# Minibinder mutations against a MoaF-like domain-containing protein

The target is a MoaF-like domain-containing protein from Mesorhizobium.

Target sequence: MVAAANAQERMMAETDAFPASLVGKTFDCVFGPFVPRLTFLSPQELHIQASIGTTEIDEVVKVGLTSVRPNLVLASWTEQSGNFIVQLQDHENRIVHNYARLADGQLFCAQGAIQAVPA

Starting binder: EVVSFMFPKDDDDDDGDVIVAIIVVIYKDDDGKFTIFIIDIDKDNNVSPKVYNDVDADDVLDIISDNDPDFLKDLRKDGGSKKLLKLL

The two are predicted to dock like this:
């Protein structure tokens, strides 16, 4: 009872500290055979490398980053295809939620593992 | 343990703030408390998150419905009612 009454929005308090700690780090997001590799080049730039079948992705995108609590990052970006991607990345539990709004309006959701890639 | 949903939203020109999709993510922690993320995506791909921490199970649906009045209707159409009820 009491804890629910004290729930609150925390997005503003956590934004500045956590996204900067991702800079310079690389992660694999594992969605079965599709394993995009993400490198945070800066708080505003994300390098995406992925291959599935004959399709290859290798691009740098403008990324929106918000820390919604420690080790939990909300990332969003638009790919050259026009697909809009939102990921909720849980680095504590190593889970990533991927939400895609394709250029044609189709919606896809996937859950996978997120793993740090050693340098 | 976690469940999540993404629902398209109708274009509403009268509001001036057009939301095209909403994402709802519901985390259950080891203490049986919940964290709820409500993430609005507008027509310009702006992402607006809200986070509700330490939510009791009894309050989860009310919080979501206050932010997305169509949530329960959309959930029934998606077939996700059982998945959410199992988490709660």
């Amino acid at each position: 009872m009491v804890a629910a009454a004290n729930a609150q929005e925390r997005m503003m308090a956590e934004t500045d500290a956590f996204p900067a700690s991702l800079v310079g780090k690389t992660f694999d997001c594992v969605f079965g055979p599709f394993v995009p590799r993400l490198t945070f080049l800066s708080p505003q730039e994300l390098h995406i490398q992925a291959s599935i079948g004959t399709t290859e992705i290798d691009e740098v995108v403008k990324v929106g980053l918000t820390s919604v609590r420690p080790n939990l990052v909300l990332a969003s970006w638009t790919e050259q295809s026009g697909n809009f991607i939102v990921q909720l990345q849980d680095h504590e539990n190593r889970i990533v939620h991927n939400y895609a709004r394709l250029a044609d309006g189709q919606l896809f959701c996937a859950q996978g593992a997120i793993q740090a890639v050693p340098a | 343990e976690v469940v999540s949903f993404m629902f398209p939203k109708d274009d509403d020109d009268d509001d001036g703030d057009v939301i095209v999709a909403i994402i709802v993510v519901i985390y259950k922690d080891d203490d049986g408390k919940f964290t709820i993320f409500i993430i609005d995506i507008d027509k310009d791909n702006n992402v607006s998150p809200k986070v509700y921490n330490d939510v009791d199970a009894d309050d989860v649906l009310d919080i979501i419905s206050d932010n997305d009045p169509d949530f329960l209707k959309d959930l029934r159409k998606d077939g996700g009612s059982k998945k959410l009820l199992k988490l709660l």

All structures and outcomes described here are computed predictions, not experimental measurements.

## P49V/Y52F/D62K

P49V/Y52F/D62K is predicted to strengthen binding over the starting design and becomes the current lead. In binder strand 4, V49 rests on target L74 as the proline did, while binder I39 loses that contact. Positions 52 and 62 make no lasting target contact before or after. Valine may suit the strand better than proline, but its effect is not isolated.

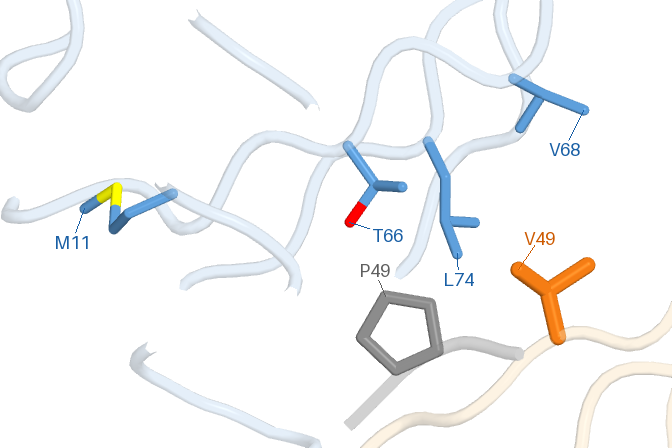
P49V with target M11, T66, V68 and L74, showing the old side chain in gray, the new in orange and target residues in blue. Each close-up shows one of several predicted models, with close polar atoms joined by dashes; the text follows the consensus of the predictions, so the two can differ.

## I22A/D42T

I22A/D42T leaves predicted affinity about the same and is not kept. Binder position 22, in strand 2, stays clear of the target, and T42 in strand 3 only grazes target R101. Binder I39 gains contact with target L88 without evident benefit.

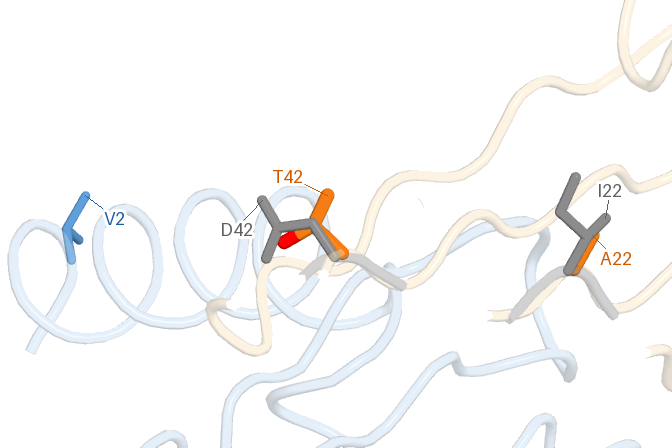
D42T and I22A with target V2.

## A21P/D42L

A21P/D42L scores below the current lead. Binder position 21, in strand 2, trades target Y99 for L107, while L42 finds no steady partner. Proline lacks a backbone amide hydrogen and may disturb the sheet, although the leucine could also contribute.

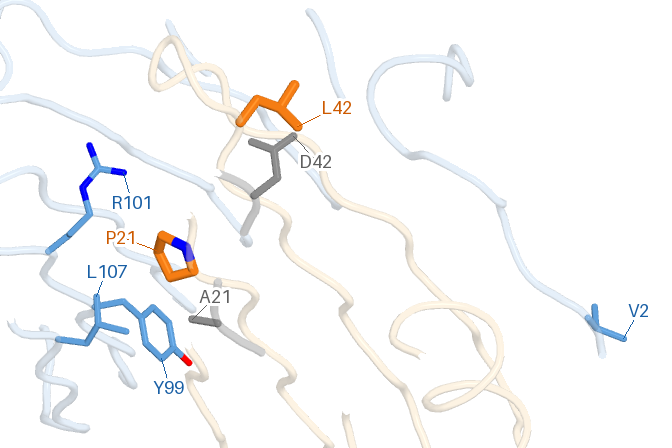
A21P and D42L with target V2, Y99, R101 and L107.

## V2R/N46Q

V2R/N46Q scores level with the current lead, which stands. In binder strand 1, V2 lies against target I95 and H97; arginine keeps I95 but exchanges H97 for a hydrogen bond to target N93, possibly an even trade. Binder position 46 remains outside the interface.

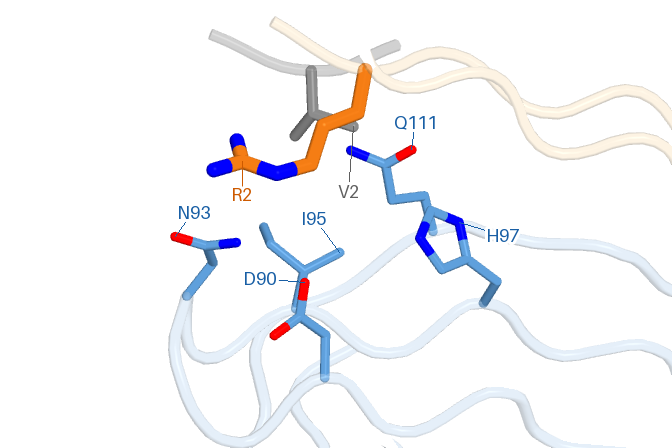
V2R with target D90, N93, I95, H97 and Q111.

## I22A/N53D

Predicted affinity increases with I22A/N53D, and both mutations are carried forward. In binder strand 4, the hydrogen bond from N53 to target R69 gives way to salt bridges from D53 to target R10 and R69. The pose shifts, bringing binder M6 onto target H97 and N98. Charge pairing is a plausible explanation, since binder A22 makes no steady contact, but N53D is not tested alone.

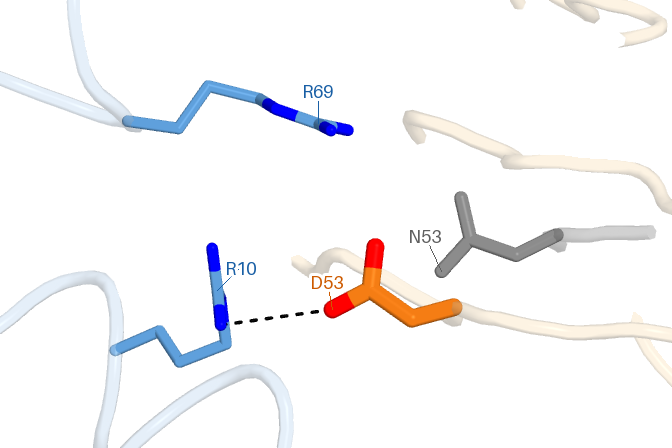
N53D with target R10 and R69.

## Y27F/N45R

Y27F/N45R is a poorer predicted binder than the current lead. In binder strand 2, F27 lacks the hydroxyl of Y27 and loses its hydrogen bonds to target D90 and H97. The binder docks differently, with position 45 in strand 4 leaving target F84 and R101 for salt bridges to target D90 and E92. These apparently do not make up for the lost arrangement.

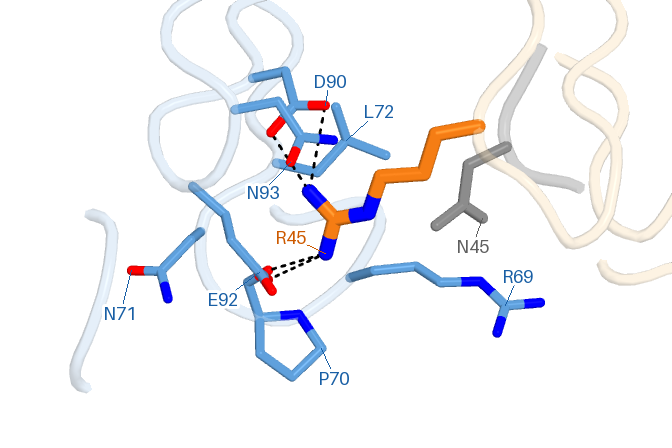
N45R with target R69, P70, N71, L72, D90, E92 and N93, the old binder superimposed on the new pose.

## D29E/V49L

The calculation disfavors D29E/V49L. Binder E29, in strand 2, gains a salt bridge to target R69, and binder L49 touches target V68 as well as L74. These added contacts do not explain the decline.

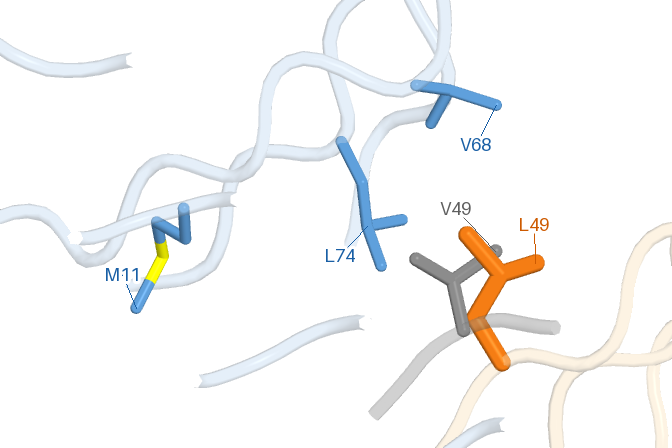
V49L with target M11, V68 and L74.

## V2S/D29E

V2S/D29E makes little difference to predicted binding and is set aside. Binder S2 replaces glancing contacts with a hydrogen bond to target N93, and E29 again pairs with target R69. Binder I23 meanwhile moves from target V86 and Y99 to L88 and H97, so gains and losses may cancel.

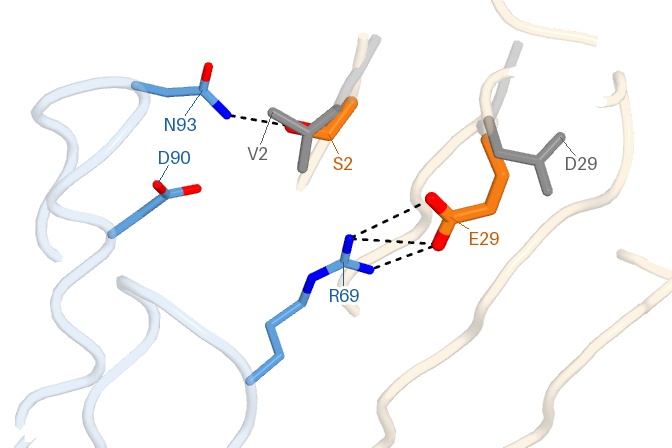
V2S and D29E with target R69, D90 and N93, the old binder superimposed on the new pose.

## I41V/V47L

I41V/V47L is predicted to weaken binding. In binder strand 3, the smaller V41 keeps target Y99 but swaps V86 for F84. In strand 4, L47 retains target L74, F84 and V86. Binder S4, I39 and V49 lose contacts, suggesting that resizing these hydrophobic side chains upsets the wider fit.

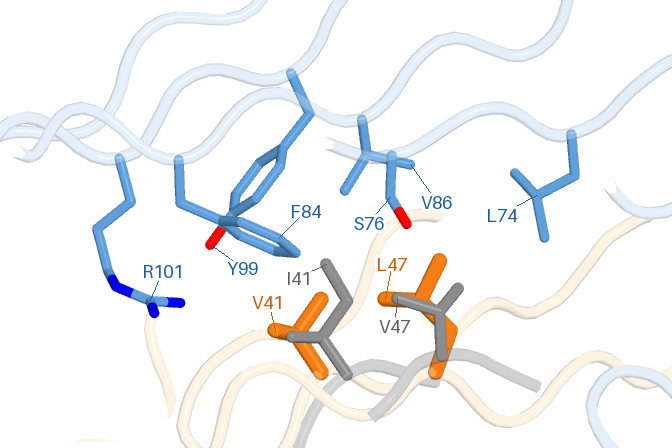
V47L and I41V with target L74, S76, F84, V86, Y99 and R101.

## N45R/V51N

N45R/V51N scores far below the current lead. The binder again adopts a different pose, with R45 bridging to target D90 and E92. Binder position 51, formerly brushing target R10 and V68, now meets L107. Both N45R candidates reorient, perhaps because target R101, a hydrogen-bond partner for asparagine, repels arginine.

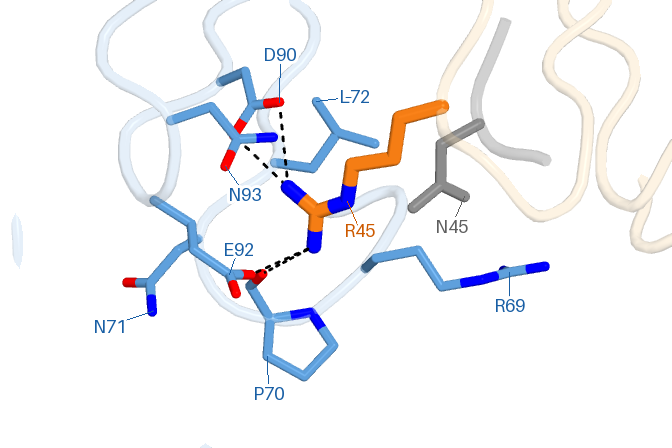
N45R with target R69, P70, N71, L72, D90, E92 and N93, the old binder overlaid on the new pose.

## M6R/D53N

Predicted affinity decreases sharply with M6R/D53N. Binder M6, in strand 1, lies across target H97, N98, Y99 and C109, whereas R6 has no stable partner. Binder N53 gives up the salt bridges to target R10 and R69, and the pose shifts. Either loss, or both, could account for the drop.

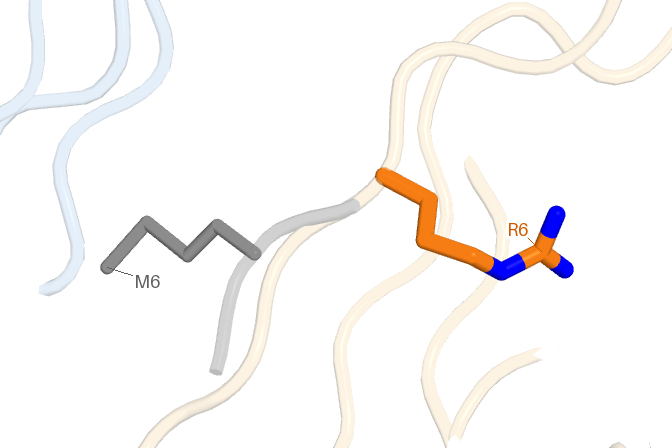
M6R, the old binder overlaid on the new pose, with no target residue near enough to draw.

## M6R/V25A

M6R/V25A is disfavored by the calculation. Binder R6 again disengages as the pose shifts, suggesting that a charge fits poorly on this largely nonpolar patch. In binder strand 2, V25 sits against target L88 and H97, while the shorter alanine scarcely reaches L88.

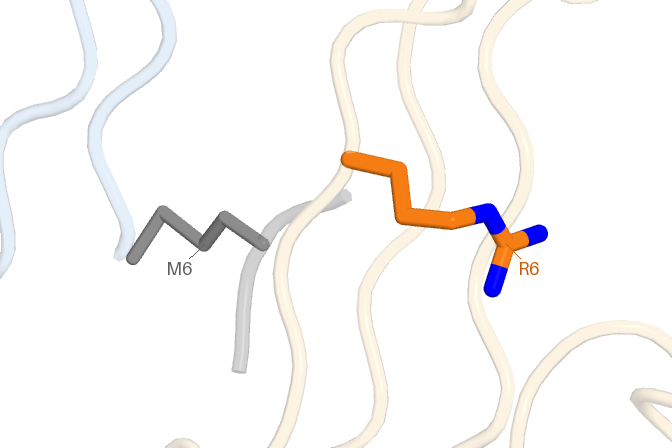
M6R, the old binder superimposed on the new pose, with no target residue in drawing range.

## V25N/I39W

V25N/I39W gives a poorer predicted binder. Binder N25 hydrogen-bonds to target H97 but leaves L88, and W39 in strand 3 spreads over target V86, L88, H97 and Y99. Binder S4 and M6 lose their hold on target H97. The bulky indole may displace neighbors, or the polar amide may suit this hydrophobic surface poorly.

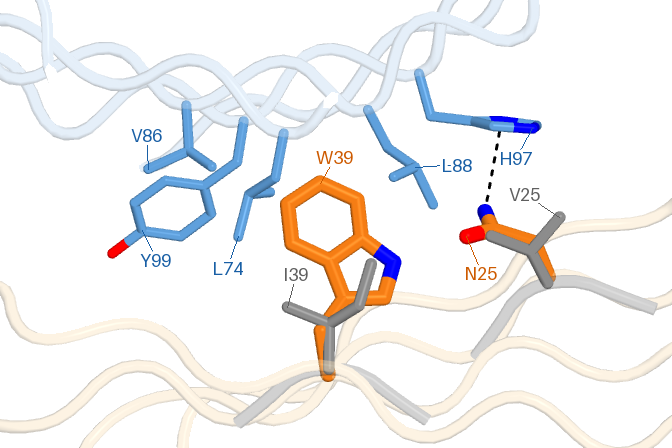
I39W and V25N with target L74, V86, L88, H97 and Y99.

## A21L/F37L

A21L/F37L scores above the current lead and replaces it. Binder L21 reaches target L107, where alanine touched Y99. In binder strand 3, L37 keeps target V68 and L88 but releases R69 and L72. The pose shifts, moving the hydrogen bond of binder S4 from target H97 to Y99 and bringing M6 onto target L107. The leucines may together let the sheet settle more closely.

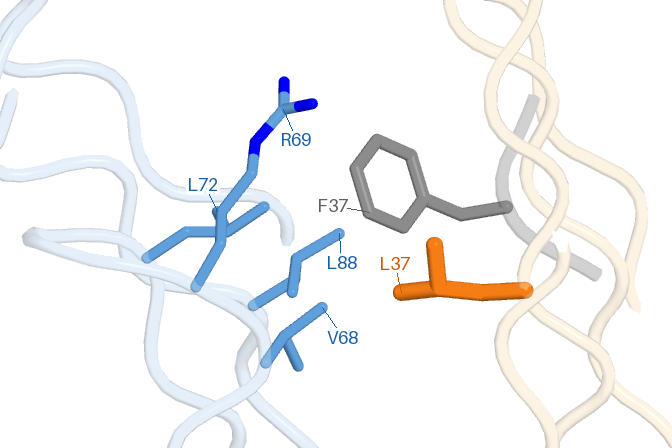
F37L with target V68, R69, L72 and L88.

## E1M/D29E

E1M/D29E is favored by the calculation and becomes the current lead. Binder position 1 has no persistent contact in either form, and both D29 and E29 pair with target R69. Binder V2 gains target H97, while binder T35 loses a hydrogen bond to target R69. The contacts offer no clear reason for the gain.

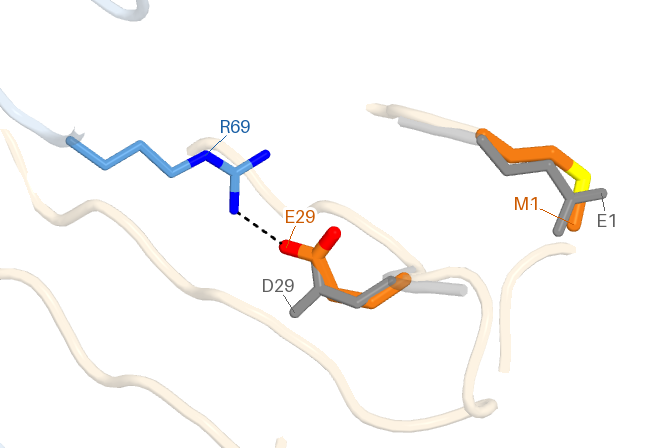
D29E and E1M with target R69.

## V2S/E29L

With V2S/E29L, predicted affinity decreases. Binder S2 only skims target H97, and L29 cannot form the salt bridge to target R69, which pairs with binder D53 instead. Because V2S appears earlier in a neutral candidate, the lost charge is the likelier cause, though the backgrounds differ.

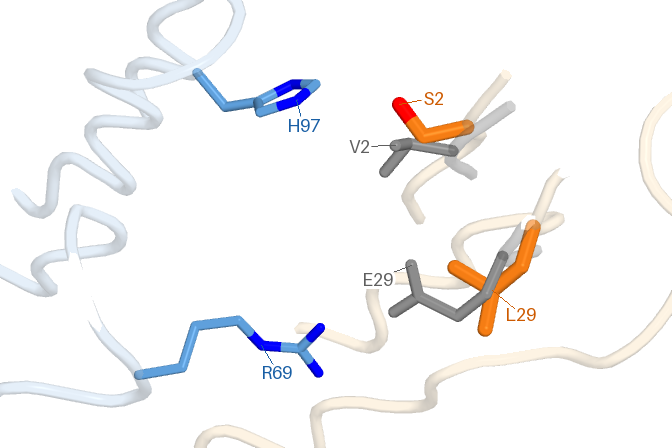
V2S and E29L with target R69 and H97.

## E1M/A21L/I22A/D29E/F37L/P49V/Y52F/N53D/D62K

The best design overall is the E1M/D29E candidate, which carries all the retained mutations. It is a far better predicted binder than the start, and its interface is modelled with confidence.

Final binder: MVVSFMFPKDDDDDDGDVIVLAIVVIYKEDDGKFTILIIDIDKDNNVSVKVFDDVDADDVLKIISDNDPDFLKDLRKDGGSKKLLKLL

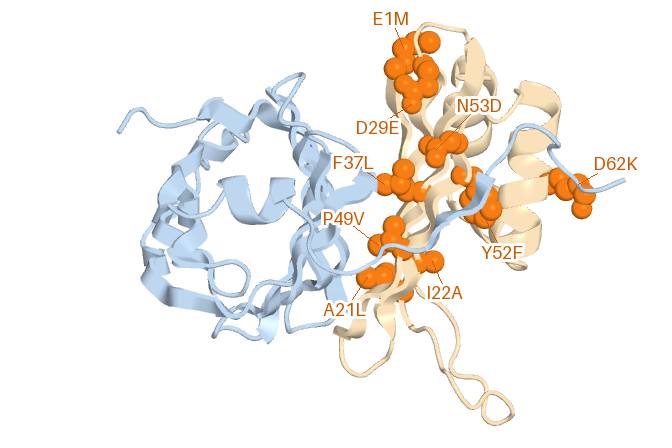
The final complex, with the target in pale blue, the binder in pale orange and side chains that differ from the start as orange spheres.

The predictions favor a binder sheet that presents mostly medium-sized hydrophobic side chains to the target's strands. Binder M6, P8 and L21 cover target L107, and I23 meets target V86 and Y99. Binder V25, Y27 and L37 gather around target L88, while I39 and I41 rest on target L74 and F84, respectively.

Around this core, the calculation favors acidic residues at binder positions 29 and 53, facing target R69 and R10. Small neutral polar side chains supply hydrogen bonds, from binder S4 to target Y99 and from binder N45 to target T78 and R101. Binder V51 and D53 also pair through their backbones with target R10 and Q8.

The changes to avoid, each seen only alongside another mutation, are arginine at binder position 6 or 45, proline at 21, alanine or asparagine at 25, and loss of the acid at 29 or 53. Larger side chains at 39, 47 or 49 also occur in disfavored candidates, so extra contact alone does not ensure higher predicted affinity.